Design review of a nanobody against a Planctomycetota DUF2383 domain-containing protein

Target sequence, possibly a single domain of the protein: MAAKQAVQEHEAHVGETKAIANHDHDLVHELSKRIDGVWRYDQYLANAKGHDEVRDLWQELKRQDQANVDRLKDLIRKEIQAGCF

Starting nanobody (VHH) sequence: EVQLQESGGGLVQAGGSLRLSCAASGSDLNGYLVGWYRQAPGKQREVVAVILKGIPLYYVDSVKGRFTISRDNAKNTVYLQMNSLKPEDTAVYYCNVRSVDDWDDEEWGKGTLVTVSS

Structure prediction before any mutation:
């Protein structure tokens, strides 16, 4: 049985359509990916000692993804407070 | 298939501490959104704290500064450290996990009772 066929969005999030359920999933999935990226850039920086321009790129991408993590956490927190989780 | 075992509940005096554990087998919790929920008699279940990949995401306002959610990767276990307990914290506490990659893959623990006496 496909999980989506029996999709019974939990009634606490009931007004919830399929699009709303996917929205919550998208936020969490994206946060998970950005957290992985932040950890990965630390590894890349360690590997790139002595390569200043490459290190500059990794530092910039890490900064951007840390900001993305912070924004995603805020939005997810609001969804949790609204009873979407 | 992830399987959950909760532990750590019990009776404690107000001001005391307890540590709840949610131990998982069958899958690495790193791929799961993990939450502690609680349900007091006559009330709706509420989210208490949520963690993803070792990063706490949420605490309900009534427990901020008193409860800490954390993960021990080596033990594949998520904890809820509950300090400065109040009678209002009395509830059955449930562990919930939901796969980040397969949002329909969700599992609940059977619950552990926490009773805080005045």
């Amino acid at each position: 049985m496909a999980a989506k066929q029996a999709v019974q969005e939990h009634e606490a999030h009931v007004g919830e359509t399929k699009a709303i359920a996917n929205h919550d999933h998208d936020l969490v999935h994206e946060l998970s990916k950005r957290i992985d990226g932040v950890w990965r850039y630390d590894q890349y920086l360690a590997n790139a000692k002595g390569h200043d321009e490459v290190r500059d790129l990794w530092q910039e991408l890490k900064r951007q993804d840390q900001a993305n993590v912070d924004r995603l956490k805020d939005l997810i927190r609001k969804e949790i407070q609204a009873g979407c989780f | 298939e992830v399987q959950l075992q909760e532990s750590g509940g019990g009776l404690v005096q107000a001001g005391g501490s307890l540590r709840l554990s949610c131990a998982a087998s069958g899958s690495d919790l790193n791929g799961y959104l993990v939450g502690w929920y609680r349900q007091a008699p006559g009330k709706q279940r509420e989210v208490v704290a949520v963690i993803l990949k070792g990063i706490p995401l949420y605490y309900v306002d009534s427990v901020k500064g008193r409860f800490t959610i954390s993960r021990d990767n080596a033990k594949n276990t998520v904890y809820l450290q509950m300090n400065s307990l109040k009678p209002e914290d009395t509830a059955v506490y449930y562990c919930n996990v939901r796969s980040v990659d397969d949002w329909d893959d969700e599992e609940w623990g059977k619950g552990t009772l926490v009773t805080v006496s005045s």

The starting nanobody sat on a helical face of the DUF2383 protein. Its CDR2 covered target Leu31, Ser32, Ile35 and Asp36, along with Lys73, Arg77, Ile80 and Gln81. CDR3 lay against target His25 and His29 and shared Val28 and Phe85 with CDR1. Residues are numbered sequentially along each chain, without an antibody numbering scheme. Every structure and every verdict on binding here was computed, and none was measured. Each candidate was made from, and compared with, the baseline, meaning the best design at that point.

1. The first candidate had asparagine in place of Tyr58, a CDR2 residue that lay against target Arg77, Ile80 and Gln81. In the prediction, this seemed to hurt binding. Asn58 still touched Arg77 and Ile80 and hydrogen-bonded to Gln81, while binder Leu33 lost contact with target Val28. The new bond probably could not replace the broad surface of an aromatic ring.

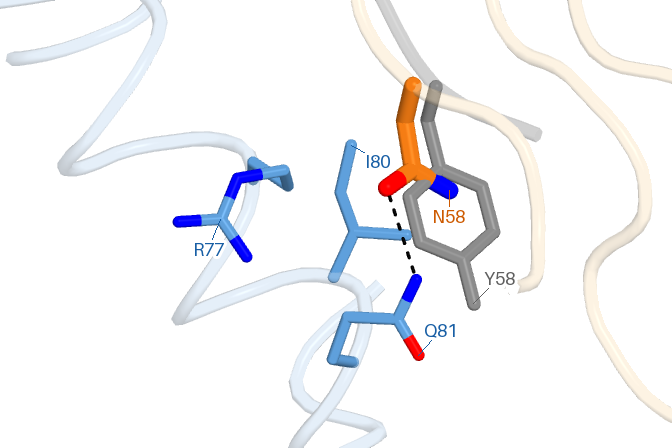
Asparagine (orange) in place of Tyr58 (gray), with target Arg77, Ile80 and Gln81 (blue). The close-ups each come from a single predicted structure, whose polar contacts are dashed; only those that persist from model to model count as bonds in the text.

2. Asparagine went in place of Trp103 in CDR3, whose ring rested on target His25, Val28 and Phe85. This was predicted to be an affinity-enhancing change, and it became the baseline. The pose shifted, and Asn103 kept the His25 contact while hydrogen-bonding to target Asn22 and the Ile20 backbone. Binder Tyr37 reached target Phe85, binder Arg98 reached Ile20, and the backbone of binder Ser99 bonded to His25. A compact polar side chain likely suited the exposed backbone of the target loop and let its neighbors settle.

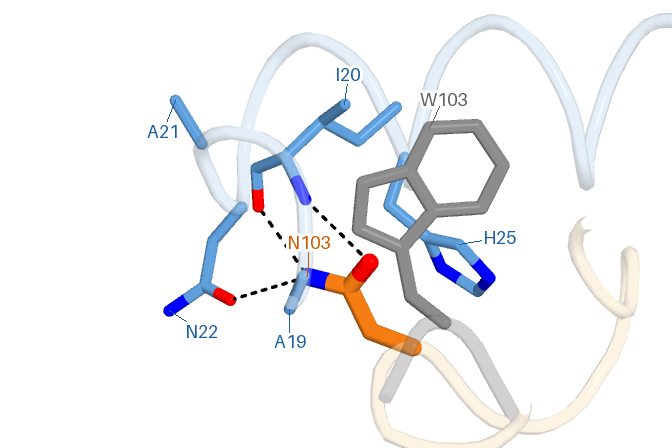
Asparagine in place of Trp103, with target Ile20, Asn22 and His25 and the earlier binder overlaid on the new pose.

3. Tryptophan was tried in place of Val100, a CDR3 residue that touched target Val28 and Ser32 and bonded through its backbone to His25 and His29. Affinity was estimated to be far lower than the baseline's. Trp100 contacted all of these, but the pose moved, the His29 hydrogen bond disappeared, and binder Tyr37 left target Phe85. The indole was probably too large to fit without displacing the nanobody.

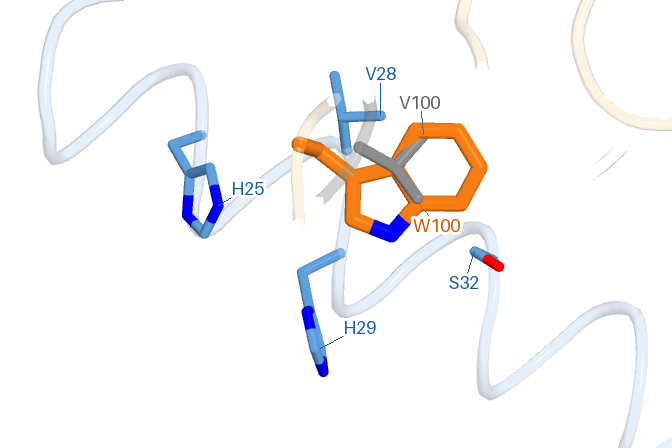
Tryptophan in place of Val100, with target His25, Val28, His29 and Ser32 and the earlier binder overlaid on the new pose.

4. This candidate carried glutamine in place of Ser99, whose backbone linked CDR3 to target His25 by a hydrogen bond. The mutation appeared to weaken modelled binding. Gln99 only grazed His25, and binder Asn103 lost its bond to target Asn22. The longer side chain may have disturbed the shape of CDR3, though the contacts alone did not establish a cause.

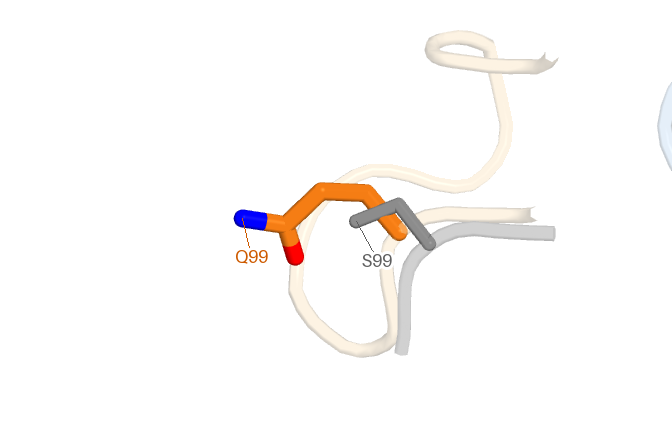
Glutamine in place of Ser99, with no target residue near enough to be drawn.

5. Histidine was put in place of Asn103, which touched target His25 and bonded to Asn22 and the Ile20 backbone. The change was computed to be about neutral for affinity, and asparagine stayed. His103 preserved the Ile20 bond and the His25 contact. The Asn22 bond was lost, as was the bond from binder Ser99 to His25, suggesting that neither was essential and that a polar partner for the loop backbone mattered more.

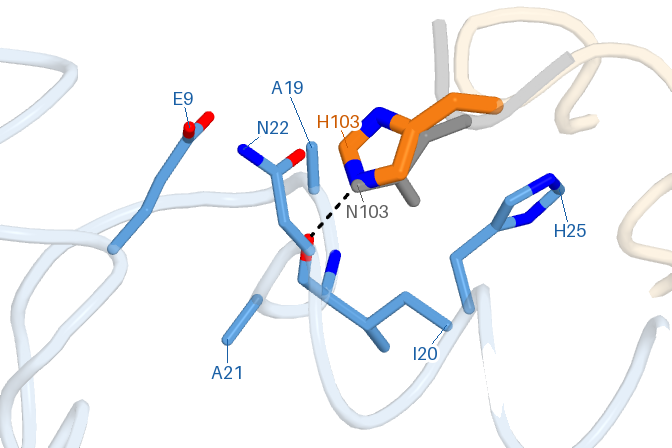
Histidine in place of Asn103, with target residues including Ile20, Asn22 and His25.

6. Arginine went in place of Asp104, a CDR3 residue with no consistent target contact. Estimated affinity was higher than the baseline's, and the mutation was carried forward. Arg104 formed a salt bridge with target Glu16, and binder Asn103 settled against target Ile20, although binder Asp101 lost a hydrogen bond to His29. Removing a negative charge near Glu16 could have accounted for the gain, with or without the salt bridge.

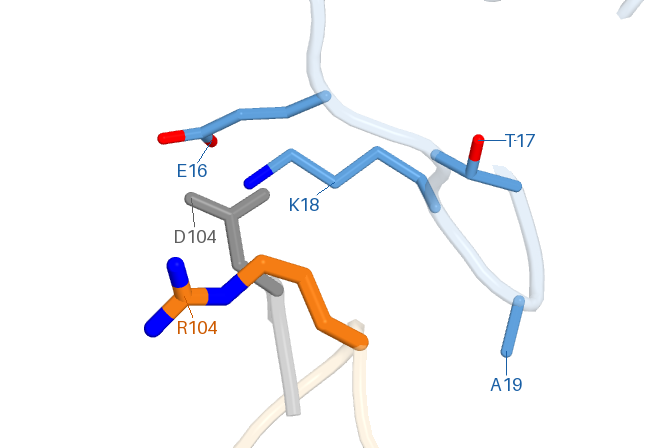
Arginine in place of Asp104, with target Glu16, Thr17, Lys18 and Ala19.

7. Lysine was tried in place of Arg98, which reached from CDR3 to target Ala19 and Ile20. This seemed to help predicted binding, so it joined Asn103 and Arg104 in the baseline. Lys98 touched the same residues, while binder Leu52 and Lys53 both gained contact with target Ile35. A slimmer cation may have let the nanobody seat better, but the local contacts did not explain the gain.

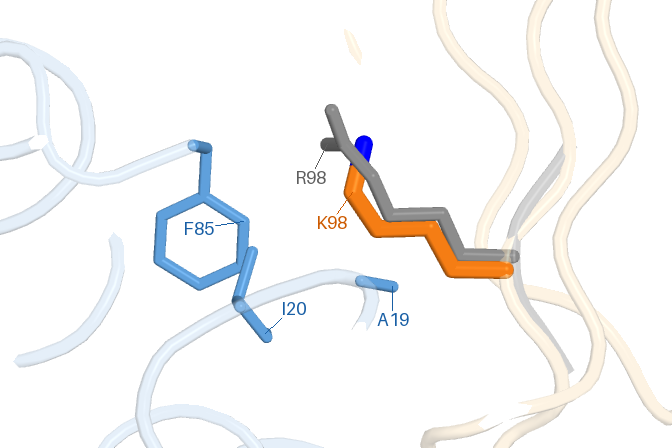
Lysine in place of Arg98, with target Ala19, Ile20 and Phe85.

8. The next candidate had tryptophan in place of Asn103, which by then hydrogen-bonded to target Asn22 and the backbones of Ala19 and Ile20, and lay against Ile20 and His25. This was predicted to be a strongly affinity-reducing change. Trp103 spread over target Ile20, His25, Val28 and Phe85 but made none of those bonds, and binder Lys98, Ser99 and Val100 each lost an interaction. As in candidate 2, hydrophobic coverage looked like a poor substitute for pairing with the loop.

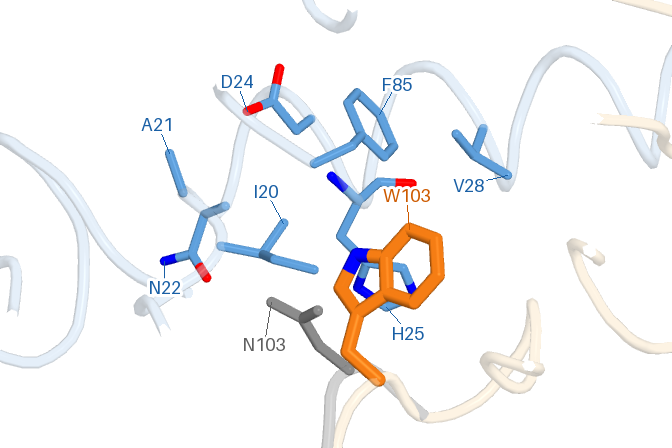
Tryptophan in place of Asn103, with target residues including Ile20, His25, Val28 and Phe85.

9. Phenylalanine went in place of Lys53, a CDR2 residue that formed a salt bridge with target Asp36, hydrogen-bonded to Ser32 and lay along Ile35 and Trp39. Affinity was estimated to fall below the baseline's. Phe53 touched Ser32, Ile35 and Trp39 but lost the polar interactions. Lysine probably fitted because it offered both a hydrocarbon stem for the nonpolar residues and a charged tip for Asp36.

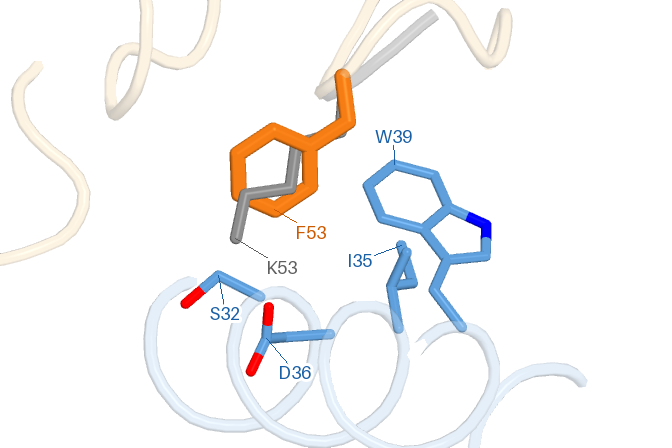
Phenylalanine in place of Lys53, with target Ser32, Ile35, Asp36 and Trp39.

10. Arginine was put in place of Val100, which sat against target Val28 and Ser32 with its backbone bonded to His25 and His29. Predicted binding seemed to suffer greatly. Arg100 kept only a faint contact with His25, and binder Ser99 and Asn103 lost backbone bonds to target His25 and Ala19, respectively. Like tryptophan, arginine was probably too big for this spot, and its charge was a poor match for Val28.

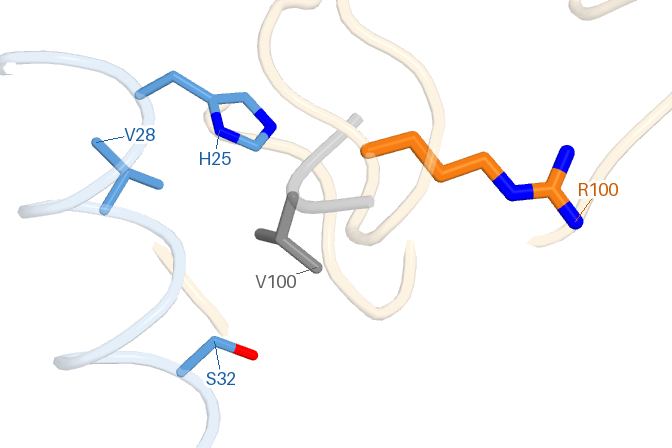
Arginine in place of Val100, with target His25, Val28 and Ser32.

11. Threonine was then tried in place of Val100, at the same site among target His25, Val28, His29 and Ser32. The change was modelled as roughly affinity-neutral, and valine stayed. Thr100 held the Val28 and Ser32 contacts and the His29 bond, though not the His25 bond, and binder Asp101 regained its bond to His29. Threonine shares valine's small, branched shape, which suggested that size mattered more here than strict hydrophobicity.

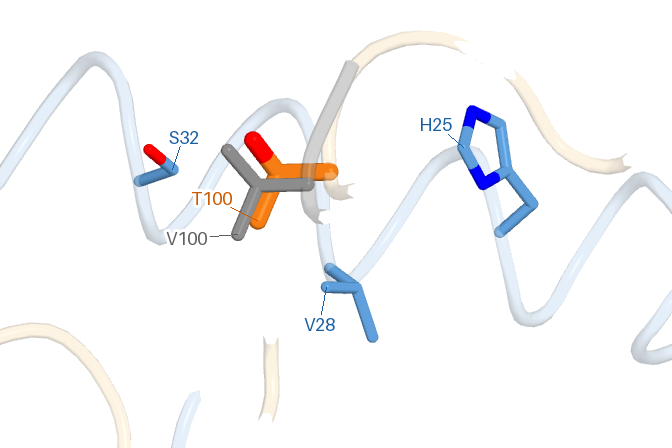
Threonine in place of Val100, with target His25, Val28 and Ser32.

12. This candidate had serine in place of Arg104, which in the current baseline lay against target His13, Glu16 and Lys18. Estimated affinity was close to the baseline's, and arginine was retained. Ser104 only brushed target Glu16 and Thr17, while binder Asn103 picked up Lys18. Arginine's contacts therefore looked dispensable, pointing to removal of aspartate as the likelier benefit in candidate 6.

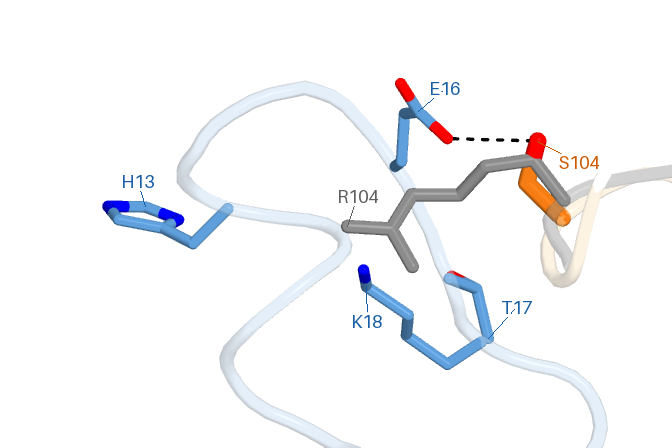
Serine in place of Arg104, with target His13, Glu16, Thr17 and Lys18.

13. Isoleucine went in place of Leu52, a CDR2 residue resting on target Leu31, Ser32 and Ile35. This seemed not to matter for computed binding, so leucine stayed. Ile52 kept Leu31 and Ser32 but lost Ile35, and binder Lys53 traded its bond to the Ser32 backbone for a packing contact. An aliphatic side chain of equal size apparently filled the space about as well.

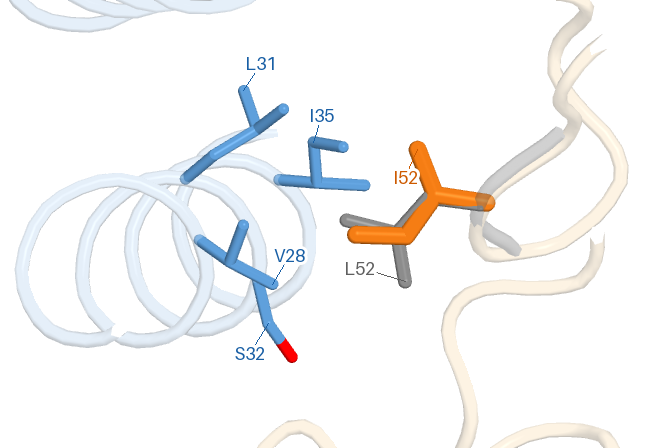
Isoleucine in place of Leu52, with target Val28, Leu31, Ser32 and Ile35.

14. Glutamine was put in place of Arg104, the neighbor of target His13, Glu16 and Lys18. The prediction was an essentially affinity-neutral change, and the baseline stood. Gln104 made only glancing contact with target Glu16 and Thr17, and the other contacts were unchanged. As with serine, an uncharged polar residue appeared sufficient.

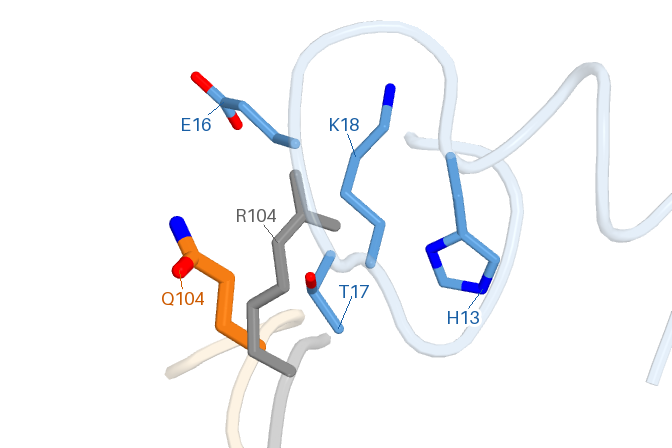
Glutamine in place of Arg104, with target His13, Glu16, Thr17 and Lys18.

15. Leucine was tried in place of Arg104, again starting from contacts with target His13, Glu16 and Lys18. Affinity was estimated to be far below the baseline's. The pose shifted, and Leu104 lay on target Ile20 and His25. Binder Ser99 and Val100 lost backbone bonds to target His25 and His29, respectively, and binder Lys98 left Ala19. Burying the leucine probably pulled CDR3 out of position.

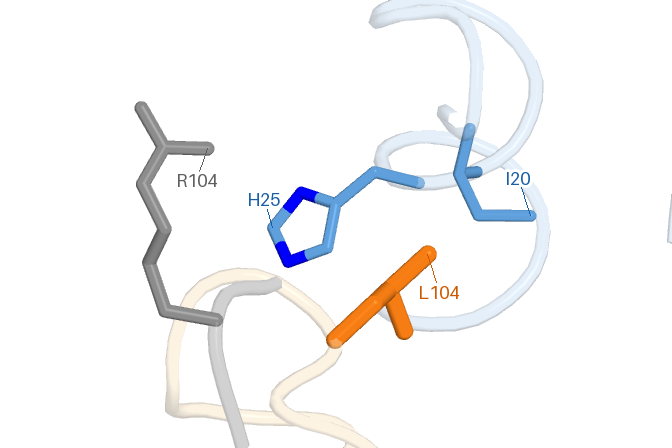
Leucine in place of Arg104, with target Ile20 and His25 and the earlier binder overlaid on the new pose.

16. Tyrosine went in place of Leu52, which touched target Leu31, Ser32 and Ile35. In the model, this seemed to hurt binding severely. Tyr52 contacted target Val28 and Ser32, giving up Leu31 and Ile35. Binder Lys53 lost both Ile35 and its bond to the Ser32 backbone, and binder Asn103 lost its bond to target Asn22. The rigid ring likely could not fit where leucine and isoleucine had.

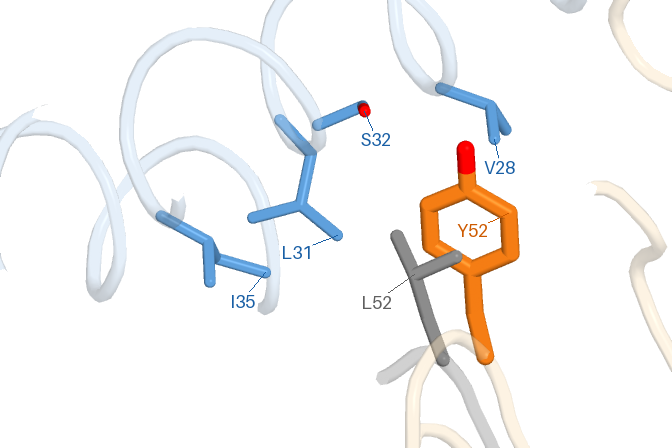
Tyrosine in place of Leu52, with target Val28, Leu31, Ser32 and Ile35.

17. Phenylalanine was put in place of Arg104, which lay beside target His13, Glu16 and Lys18. This was computed to be a sharply affinity-reducing change. Phe104 occupied target Ile20, His25, Val28 and Phe85, the patch that Trp103 had covered in candidate 8. Binder Lys98 left target Ala19, and binder Ser99 and Asn103 lost backbone bonds. As with leucine, a hydrophobic side chain seemed to find nonpolar surface at the expense of the rest of CDR3.

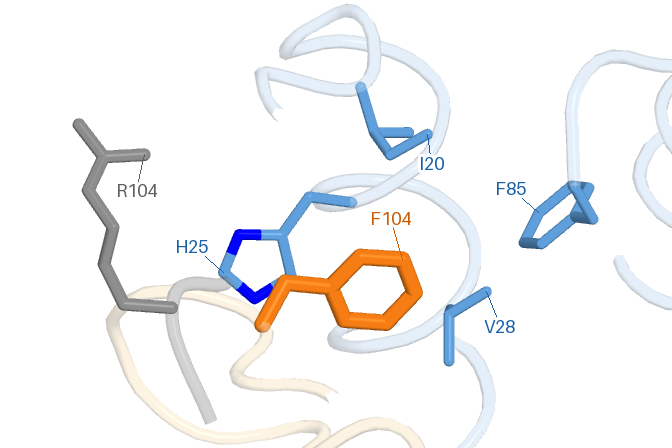
Phenylalanine in place of Arg104, with target Ile20, His25, Val28 and Phe85 and the earlier binder overlaid on the new pose.

The best design was candidate 7, with lysine in place of Arg98, asparagine in place of Trp103 and arginine in place of Asp104. Its interface was modelled with confidence, and its predicted binding was far better than that of the starting nanobody.

Final sequence: EVQLQESGGGLVQAGGSLRLSCAASGSDLNGYLVGWYRQAPGKQREVVAVILKGIPLYYVDSVKGRFTISRDNAKNTVYLQMNSLKPEDTAVYYCNVKSVDDNRDEEWGKGTLVTVSS

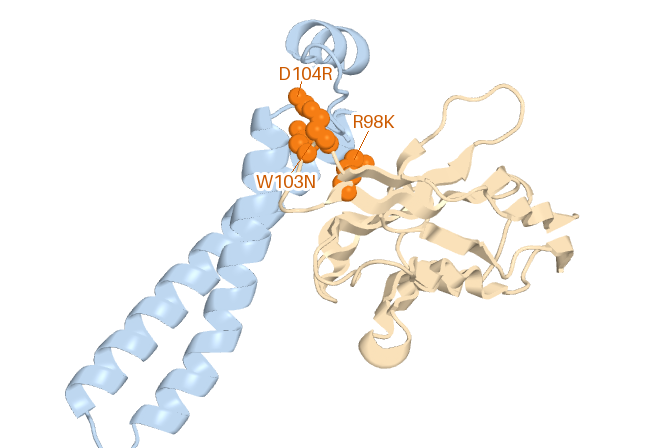
The final complex, with the target in pale blue, the nanobody in pale orange and the mutated side chains as orange spheres.

On the target helices, the predictions favored a CDR2 with a medium aliphatic residue at 52 against Leu31 and Ser32, lysine at 53 for Asp36, and tyrosine at 58 over Ile80 and Gln81. In CDR3, they favored lysine over arginine at 98, serine over glutamine at 99, and a small branched residue at 100 against target Val28 and Ser32. At the target loop, they favored asparagine or histidine at binder position 103 to bond with the Ile20 backbone, and a polar, nonacidic residue at 104 near Glu16. They argued against aromatic rings at 52 and 53, bulky residues at 100, tryptophan at 103 and hydrophobic residues at 104, all of which cost hydrogen bonds in the modelled interface.